# Minibinder variants against HapK

The target was the REDY-like protein HapK from Alphaproteobacteria.

Target sequence: MFNLKPDCSVKEYEAWAKSKDIPTVNGLGSVDQFEVYRSAGLIGSDQAPPYKYIEIIDVNDMEGFGGEVSTEAMQAIAAEFQAMTSDLFFILTEKLG

Starting binder: SNSAIMTYTISKAVLRFVKRIVEGAIKNGVDVTMKVTRDGEKYEVEFESKDKPFLRFLDLLLQ

Folding the sequences together gives this model.
């Protein structure tokens, strides 16, 4: 879950995400699915959502993911992501079912 | 030297996650040392590495 830094445009982030982040992470052997969602608003309120974007990464092999993210290409993508984003939170989850 | 040291206090669940990430990174050739000390119900974890991009990635996850 995250917002964008004030100096990063929605257009710039989404172009980068569609062309680089989404295809690259979905191409990892340890990743079953990677999806990025833009918030459309709170269902029960006119207040802005606390986060503009939500990502879901479905990892099938956590050790393999560690190896894949340690590569120069993935570290560059992570650095680009960090440079664009604010209020970034990583939540470790377990799928129910 | 060019090594940096980073320290975090984390839960058992986060420790299990980070351990697997670091194991995969080491198998992929990252030169990183991980020291774990139990601190009551939490764990103090220290990372030392010359791989500054990897340390930055760990900081992104653990901050």
């Amino acid at each position: 879950m995250f917002n964008l830094k004030p100096d990063c445009s929605v257009k710039e982030y989404e172009a980068w995400a569609k062309s680089k982040d989404i295809p690259t992470v979905n191409g990892l052997g340890s990743v079953d699915q990677f999806e990025v969602y833009r918030s459309a608003g709170l269902i029960g309120s006119d207040q802005a959502p606390p986060y503009k974007y939500i990502e879901i990464i479905d990892v099938n092999d956590m050790e393999g993911f560690g190896g894949e993210v340690s590569t120069e290409a993935m570290q560059a993508i992570a650095a680009e992501f960090q440079a664009m984003t604010s209020d970034l939170f990583f939540i470790l989850t377990e799928k129910l079912g | 030297s060019n090594s940096a040291i980073m320290t975090y206090t984390i839960s058992k669940a986060v420790l299990r996650f980070v351990k697997r990430i670091v194991e995969g990174a080491i198998k992929n050739g990252v030169d990183v040392t991980m020291k774990v000390t139990r601190d009551g119900e939490k764990y103090e974890v220290e990372f030392e590495s010359k791989d500054k991009p990897f340390l930055r990635f760990l900081d992104l996850l653990l901050q």

All structures and binding effects described here were computed, not measured.

## 1. R20V

R20, in the binder's first helix, lay against target M62. With valine there, the binder was predicted to bind worse than the starting design. The variant could not be placed reliably on the target. Valine may have been too short to reach M62, and it generally suits helices poorly. The start remained the working design.

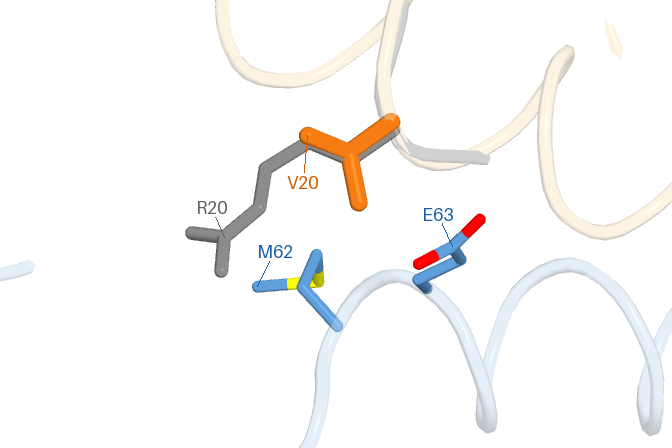
R20V beside target M62 and E63, with the old side chain in gray, the new one in orange and target residues in blue. These views use one predicted model apiece and draw its polar contacts as dashes; a bond that most other predictions lack is treated as absent in the text.

## 2. D51N

Binder loop residue D51 only grazed target Q75. In silico, the D51N variant's affinity was on par with the working design. Asparagine stayed just as peripheral, suggesting that the charge mattered little here. The substitution was not kept.

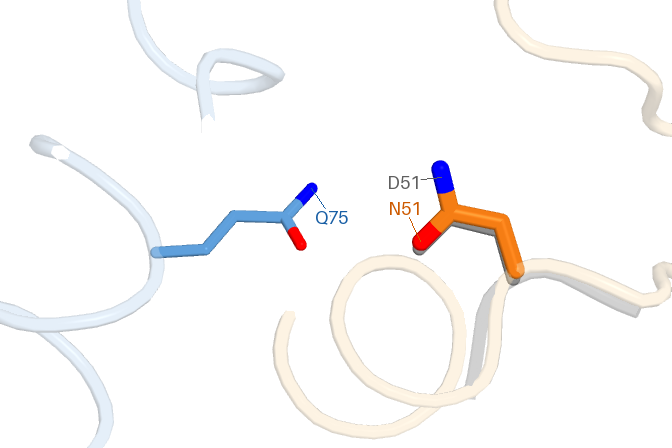
D51N with target Q75.

## 3. R20E

This substitution reversed the charge of binder R20, which touched target M62. For the binder carrying R20E, predicted association was favored over the working design. Glutamate kept the M62 contact and also reached target E63. Its methylene groups could rest against methionine, but approaching another acid would normally be a cost, so the contacts did not explain the gain. R20E was carried forward.

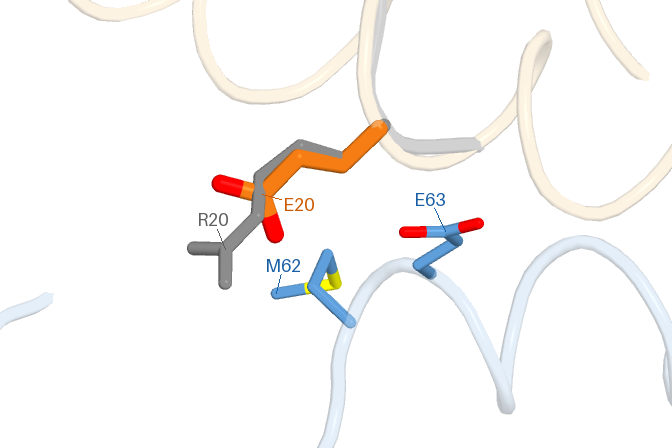
R20E with target M62 and E63.

## 4. F57N

F57, in the binder's second helix, rested against target V69 and A78. The prediction flagged F57N as probably looser than the working design. No dependable bound arrangement emerged. A small polar amide was probably a poor replacement for an aromatic ring on this nonpolar patch, and F57 stayed.

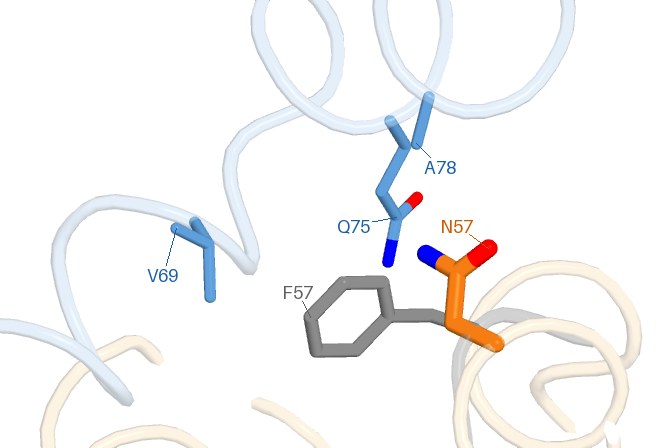
F57N with target V69, Q75 and A78.

## 5. I21A+L60F

Binder I21, in the first helix, contacted target M62, F65 and G66, while L60, in the second, met target Q82, L88 and F90. Computed binding strength for I21A+L60F seemed lower than for the working design. The variant's placement was uncertain. Alanine may have left a gap, or phenylalanine may have crowded its neighbors, but the effects could not be separated. Neither was kept.

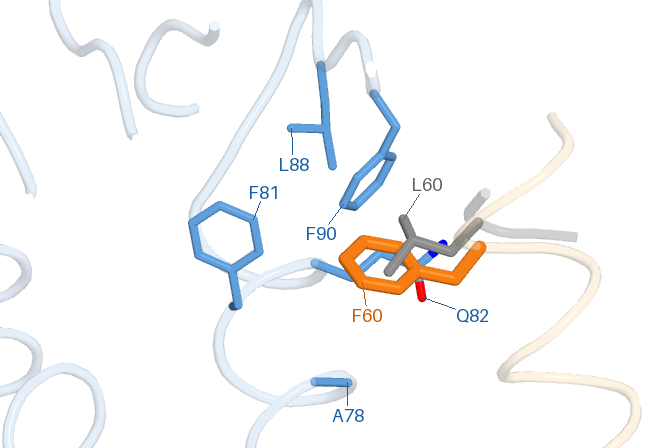
L60F with target A78, F81, Q82, L88 and F90.

## 6. E20D+I21V

Binder E20 touched target M62 and E63, and binder I21 touched target M62, F65 and G66. Given E20D+I21V, the binder was expected to bind worse than the working design. D20 retained only M62, and V21 only G66. Each side chain was a carbon shorter, so lost reach at either position was a plausible cause. The pair was dropped.

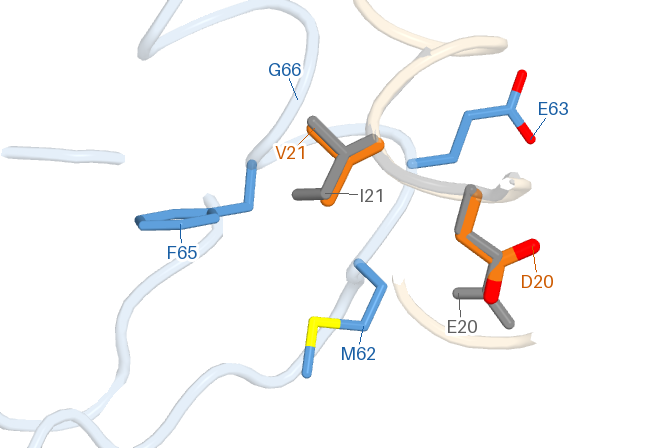
E20D+I21V with target M62, E63, F65 and G66.

## 7. F54K

F54, early in the binder's second helix, leaned on target S70. In silico, the F54K variant's affinity declined relative to the working design. The modelled complex was too uncertain for contacts to be read. Flexible, charged lysine probably could not supply the ring's broad packing surface. F54 was retained.

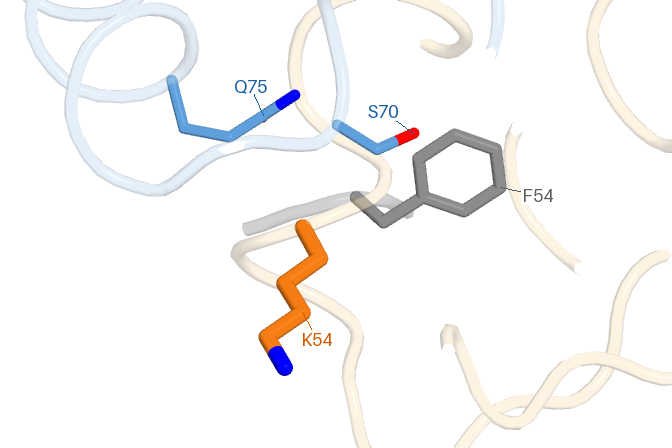
F54K with target S70 and Q75.

## 8. L60N

Binder L60 sat among target Q82, L88 and F90. With L60N, modelled association was disfavored relative to the working design. No trustworthy binding geometry was found. Asparagine would probably have had to shed water beside L88 and F90, whose side chains offer no hydrogen bonds in return. It was not adopted.

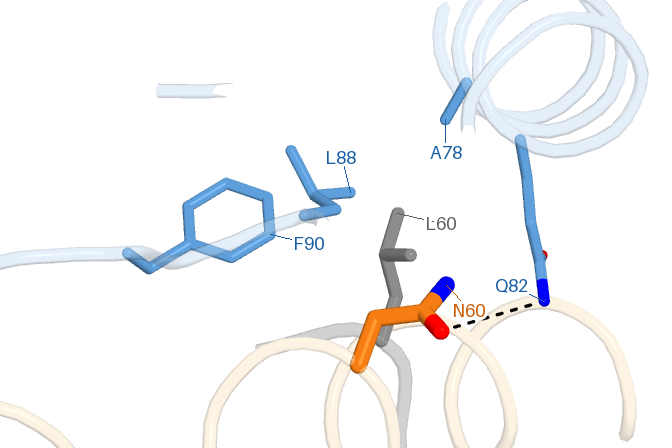
L60N with target A78, Q82, L88 and F90.

## 9. A13S

A13, in the binder's first helix, made only glancing contact with target L92. A13S was flagged as probably indistinguishable from the working design in predicted binding. Serine also just brushed L92, so the added hydroxyl apparently lay too far out to matter. Alanine stayed.

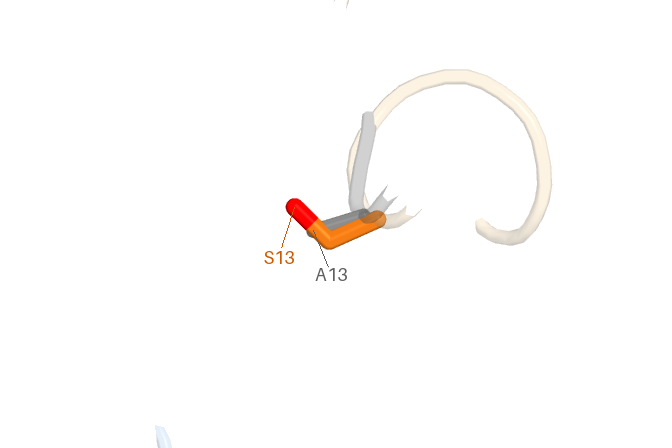
A13S, with no target residue near enough to be drawn.

## 10. L60M

Methionine replaced binder L60, the leucine against target Q82, L88 and F90. Predicted binding strength for L60M seemed higher than for the working design. M60 touched the same residues, so no new partner accounted for the gain. Its longer, unbranched chain may have fitted the patch more closely while remaining nonpolar. L60M joined R20E in the working design.

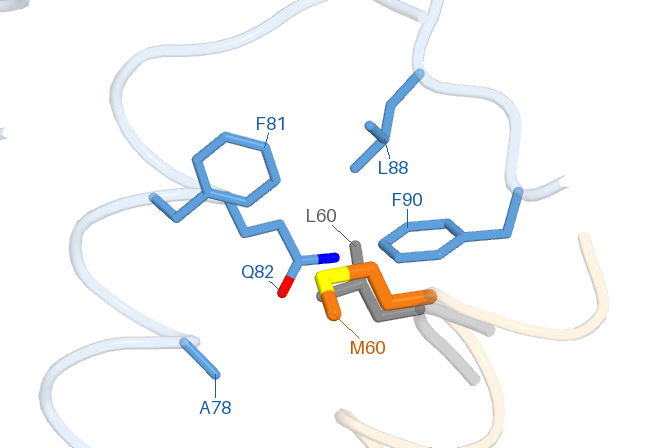
L60M with target A78, F81, Q82, L88 and F90.

## 11. N28L+R56V

Binder N28, late in the first helix, lay against target G67 and hydrogen-bonded to S70. Binder R56, in the second helix, by now only skimmed target Q82. Given N28L+R56V, the binder was predicted to bind worse than the working design.

L28 kept the G67 contact without the hydrogen bond, V56 remained marginal, and binder P53 lost its contact with target Q75. The missing hydrogen bond was a plausible cause, though neither substitution was tested alone. Both were set aside.

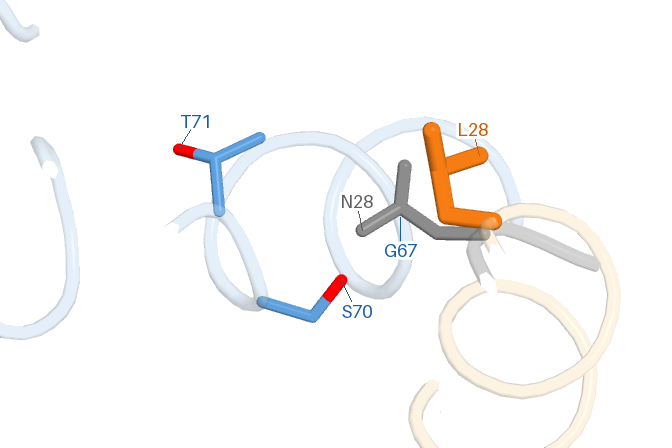
N28L with target G67, S70 and T71.

## 12. E20F

In the current working design, binder E20 rested on target M62. In silico, affinity declined with E20F. The ring reached target M62 and E63, but binder I21 lost its own contact with M62. The extra bulk may have disturbed its neighbor's packing. E20 stayed.

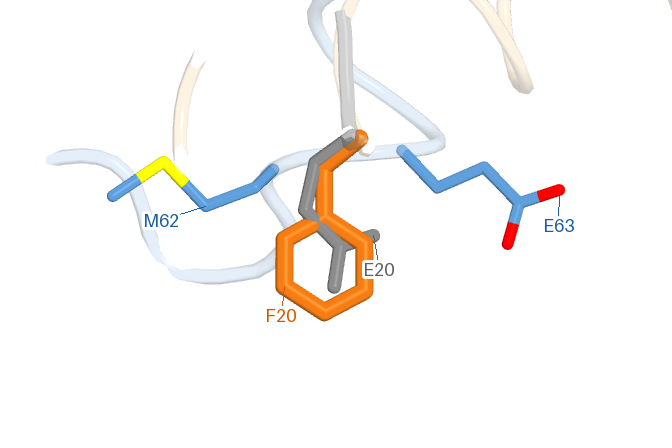
E20F with target M62 and E63.

## 13. F17A+E23K

In the binder's first helix, F17 contacted target M62 and L92, while E23 lay against the like-charged target E63. For the binder carrying F17A+E23K, computed association was favored over the working design.

K23 formed a salt bridge with E63, and A17 kept only L92. Binder E20 regained contact with E63, while binder I21 lost target F65. Turning repulsion into attraction was the likeliest explanation, but no variant isolated E23K from F17A. Both were carried forward.

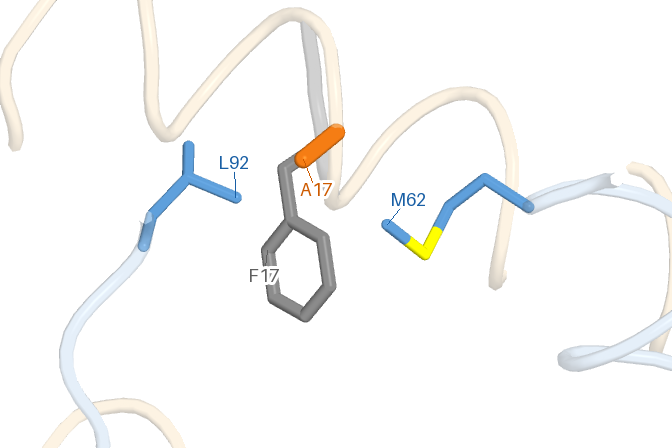
F17A with target M62 and L92.

## 14. A25E+F57N

Binder A25, in the first helix, lay at the edge of contact with target G66, G67 and S70. Binder F57 now met target V69 and Q75. The prediction flagged A25E+F57N as probably far looser than the working design. The variant had no reliable position on the target. F57N alone had already been unfavorable in an earlier background, and glutamate may have added a charge with no partner. Neither was kept.

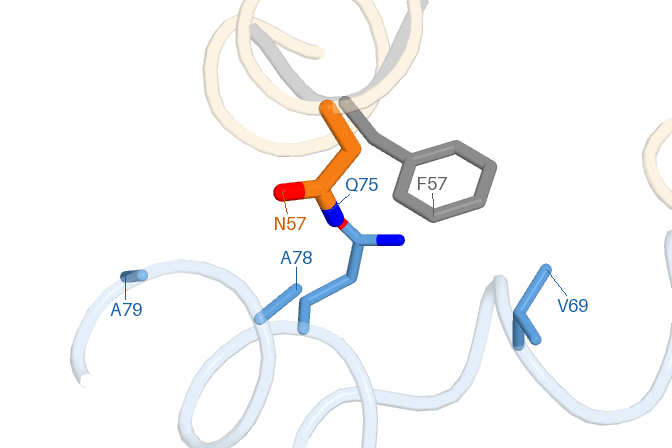
F57N with target V69, Q75, A78 and A79, with the variant laid onto the earlier design's pose.

## 15. K27I+M60Q

Binder K27, in the first helix, formed a salt bridge with target E63, and binder M60 contacted target Q82, L88 and F90. Modelled binding strength for K27I+M60Q seemed much lower than for the working design. I27 lost the salt bridge and scarcely reached E63. Q60 kept methionine's partners but brought a polar amide to a largely nonpolar patch. Either change could have contributed, and the pair was dropped.

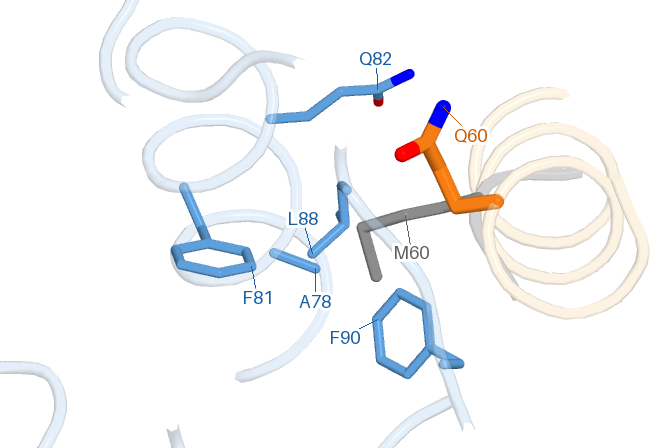
M60Q with target A78, F81, Q82, L88 and F90.

## 16. L61R

L61, late in the binder's second helix, sat against target F90. Given L61R, the binder was expected to bind far worse than the working design. Arginine still touched F90, but contacts shifted at target S70: binder N28 traded its hydrogen bond for simple packing, and binder F54 lost contact. Binder R56 meanwhile settled against target Q82. Accommodating a long, charged side chain may have displaced the binder. L61 was retained.

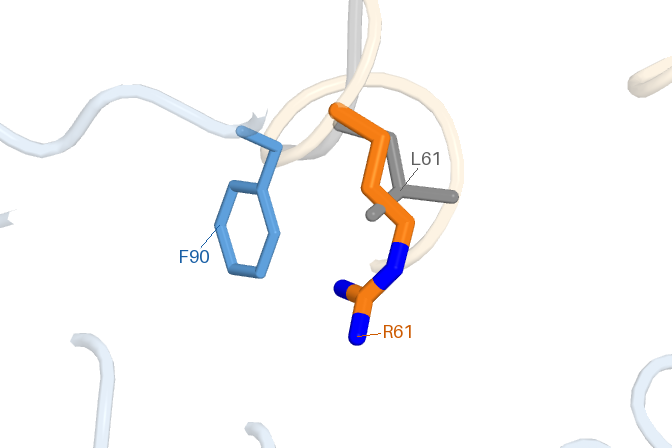
L61R with target F90.

## 17. A25Y+K27S

Binder A25 lightly brushed target G66, G67 and S70, while binder K27 was salt-bridged to target E63. In silico, the A25Y+K27S variant's affinity declined relative to the working design.

Y25 lay against target G66, V69 and S70 and hydrogen-bonded to Q75, and binder F57 gained target A78. However, S27 hardly reached E63, and binder F54 lost S70. The missing salt bridge, or crowding by tyrosine, may have outweighed the added contacts. Neither substitution was kept.

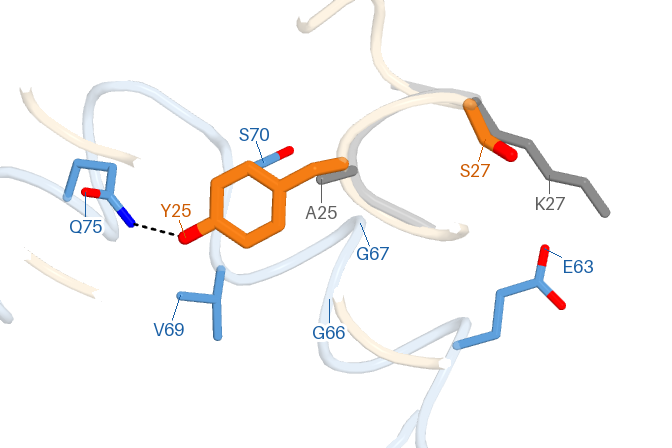
A25Y+K27S with target E63, G66, G67, V69, S70 and Q75.

## The final design and what the predictions favored

The best design carried F17A+R20E+E23K+L60M. It was predicted to bind far better than the start, with a confidently modelled interface.

Final binder: SNSAIMTYTISKAVLRAVKEIVKGAIKNGVDVTMKVTRDGEKYEVEFESKDKPFLRFLDMLLQ

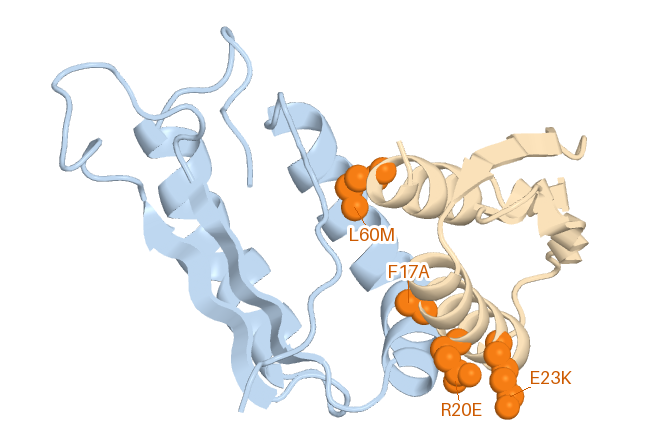
The whole final complex, with the target in pale blue, the binder in pale orange and side chains that differ from the start as orange spheres.

On the binder's second helix, the predictions favored nonpolar side chains: F54 against target S70, F57 against V69 and Q75, M60 against Q82, L88 and F90, and L61 against F90. Every polar or charged replacement tried at these positions lowered predicted binding, and methionine outranked leucine at position 60.

On the first helix, the favored design offered K23 and K27 to target E63, I21 to target M62 and G66, and a hydrogen bond from N28 to target S70. It also accommodated a small alanine at position 17. These preferences were less certain because they came from paired substitutions. At binder position 20, beside target M62, glutamate outranked arginine, valine and phenylalanine despite the nearby negative charge.

Overall, the predictions argued against adding polarity to the second helix's packing face, placing beta-branched or aromatic residues at position 20, or giving up the salt bridges to E63 and the hydrogen bond to S70.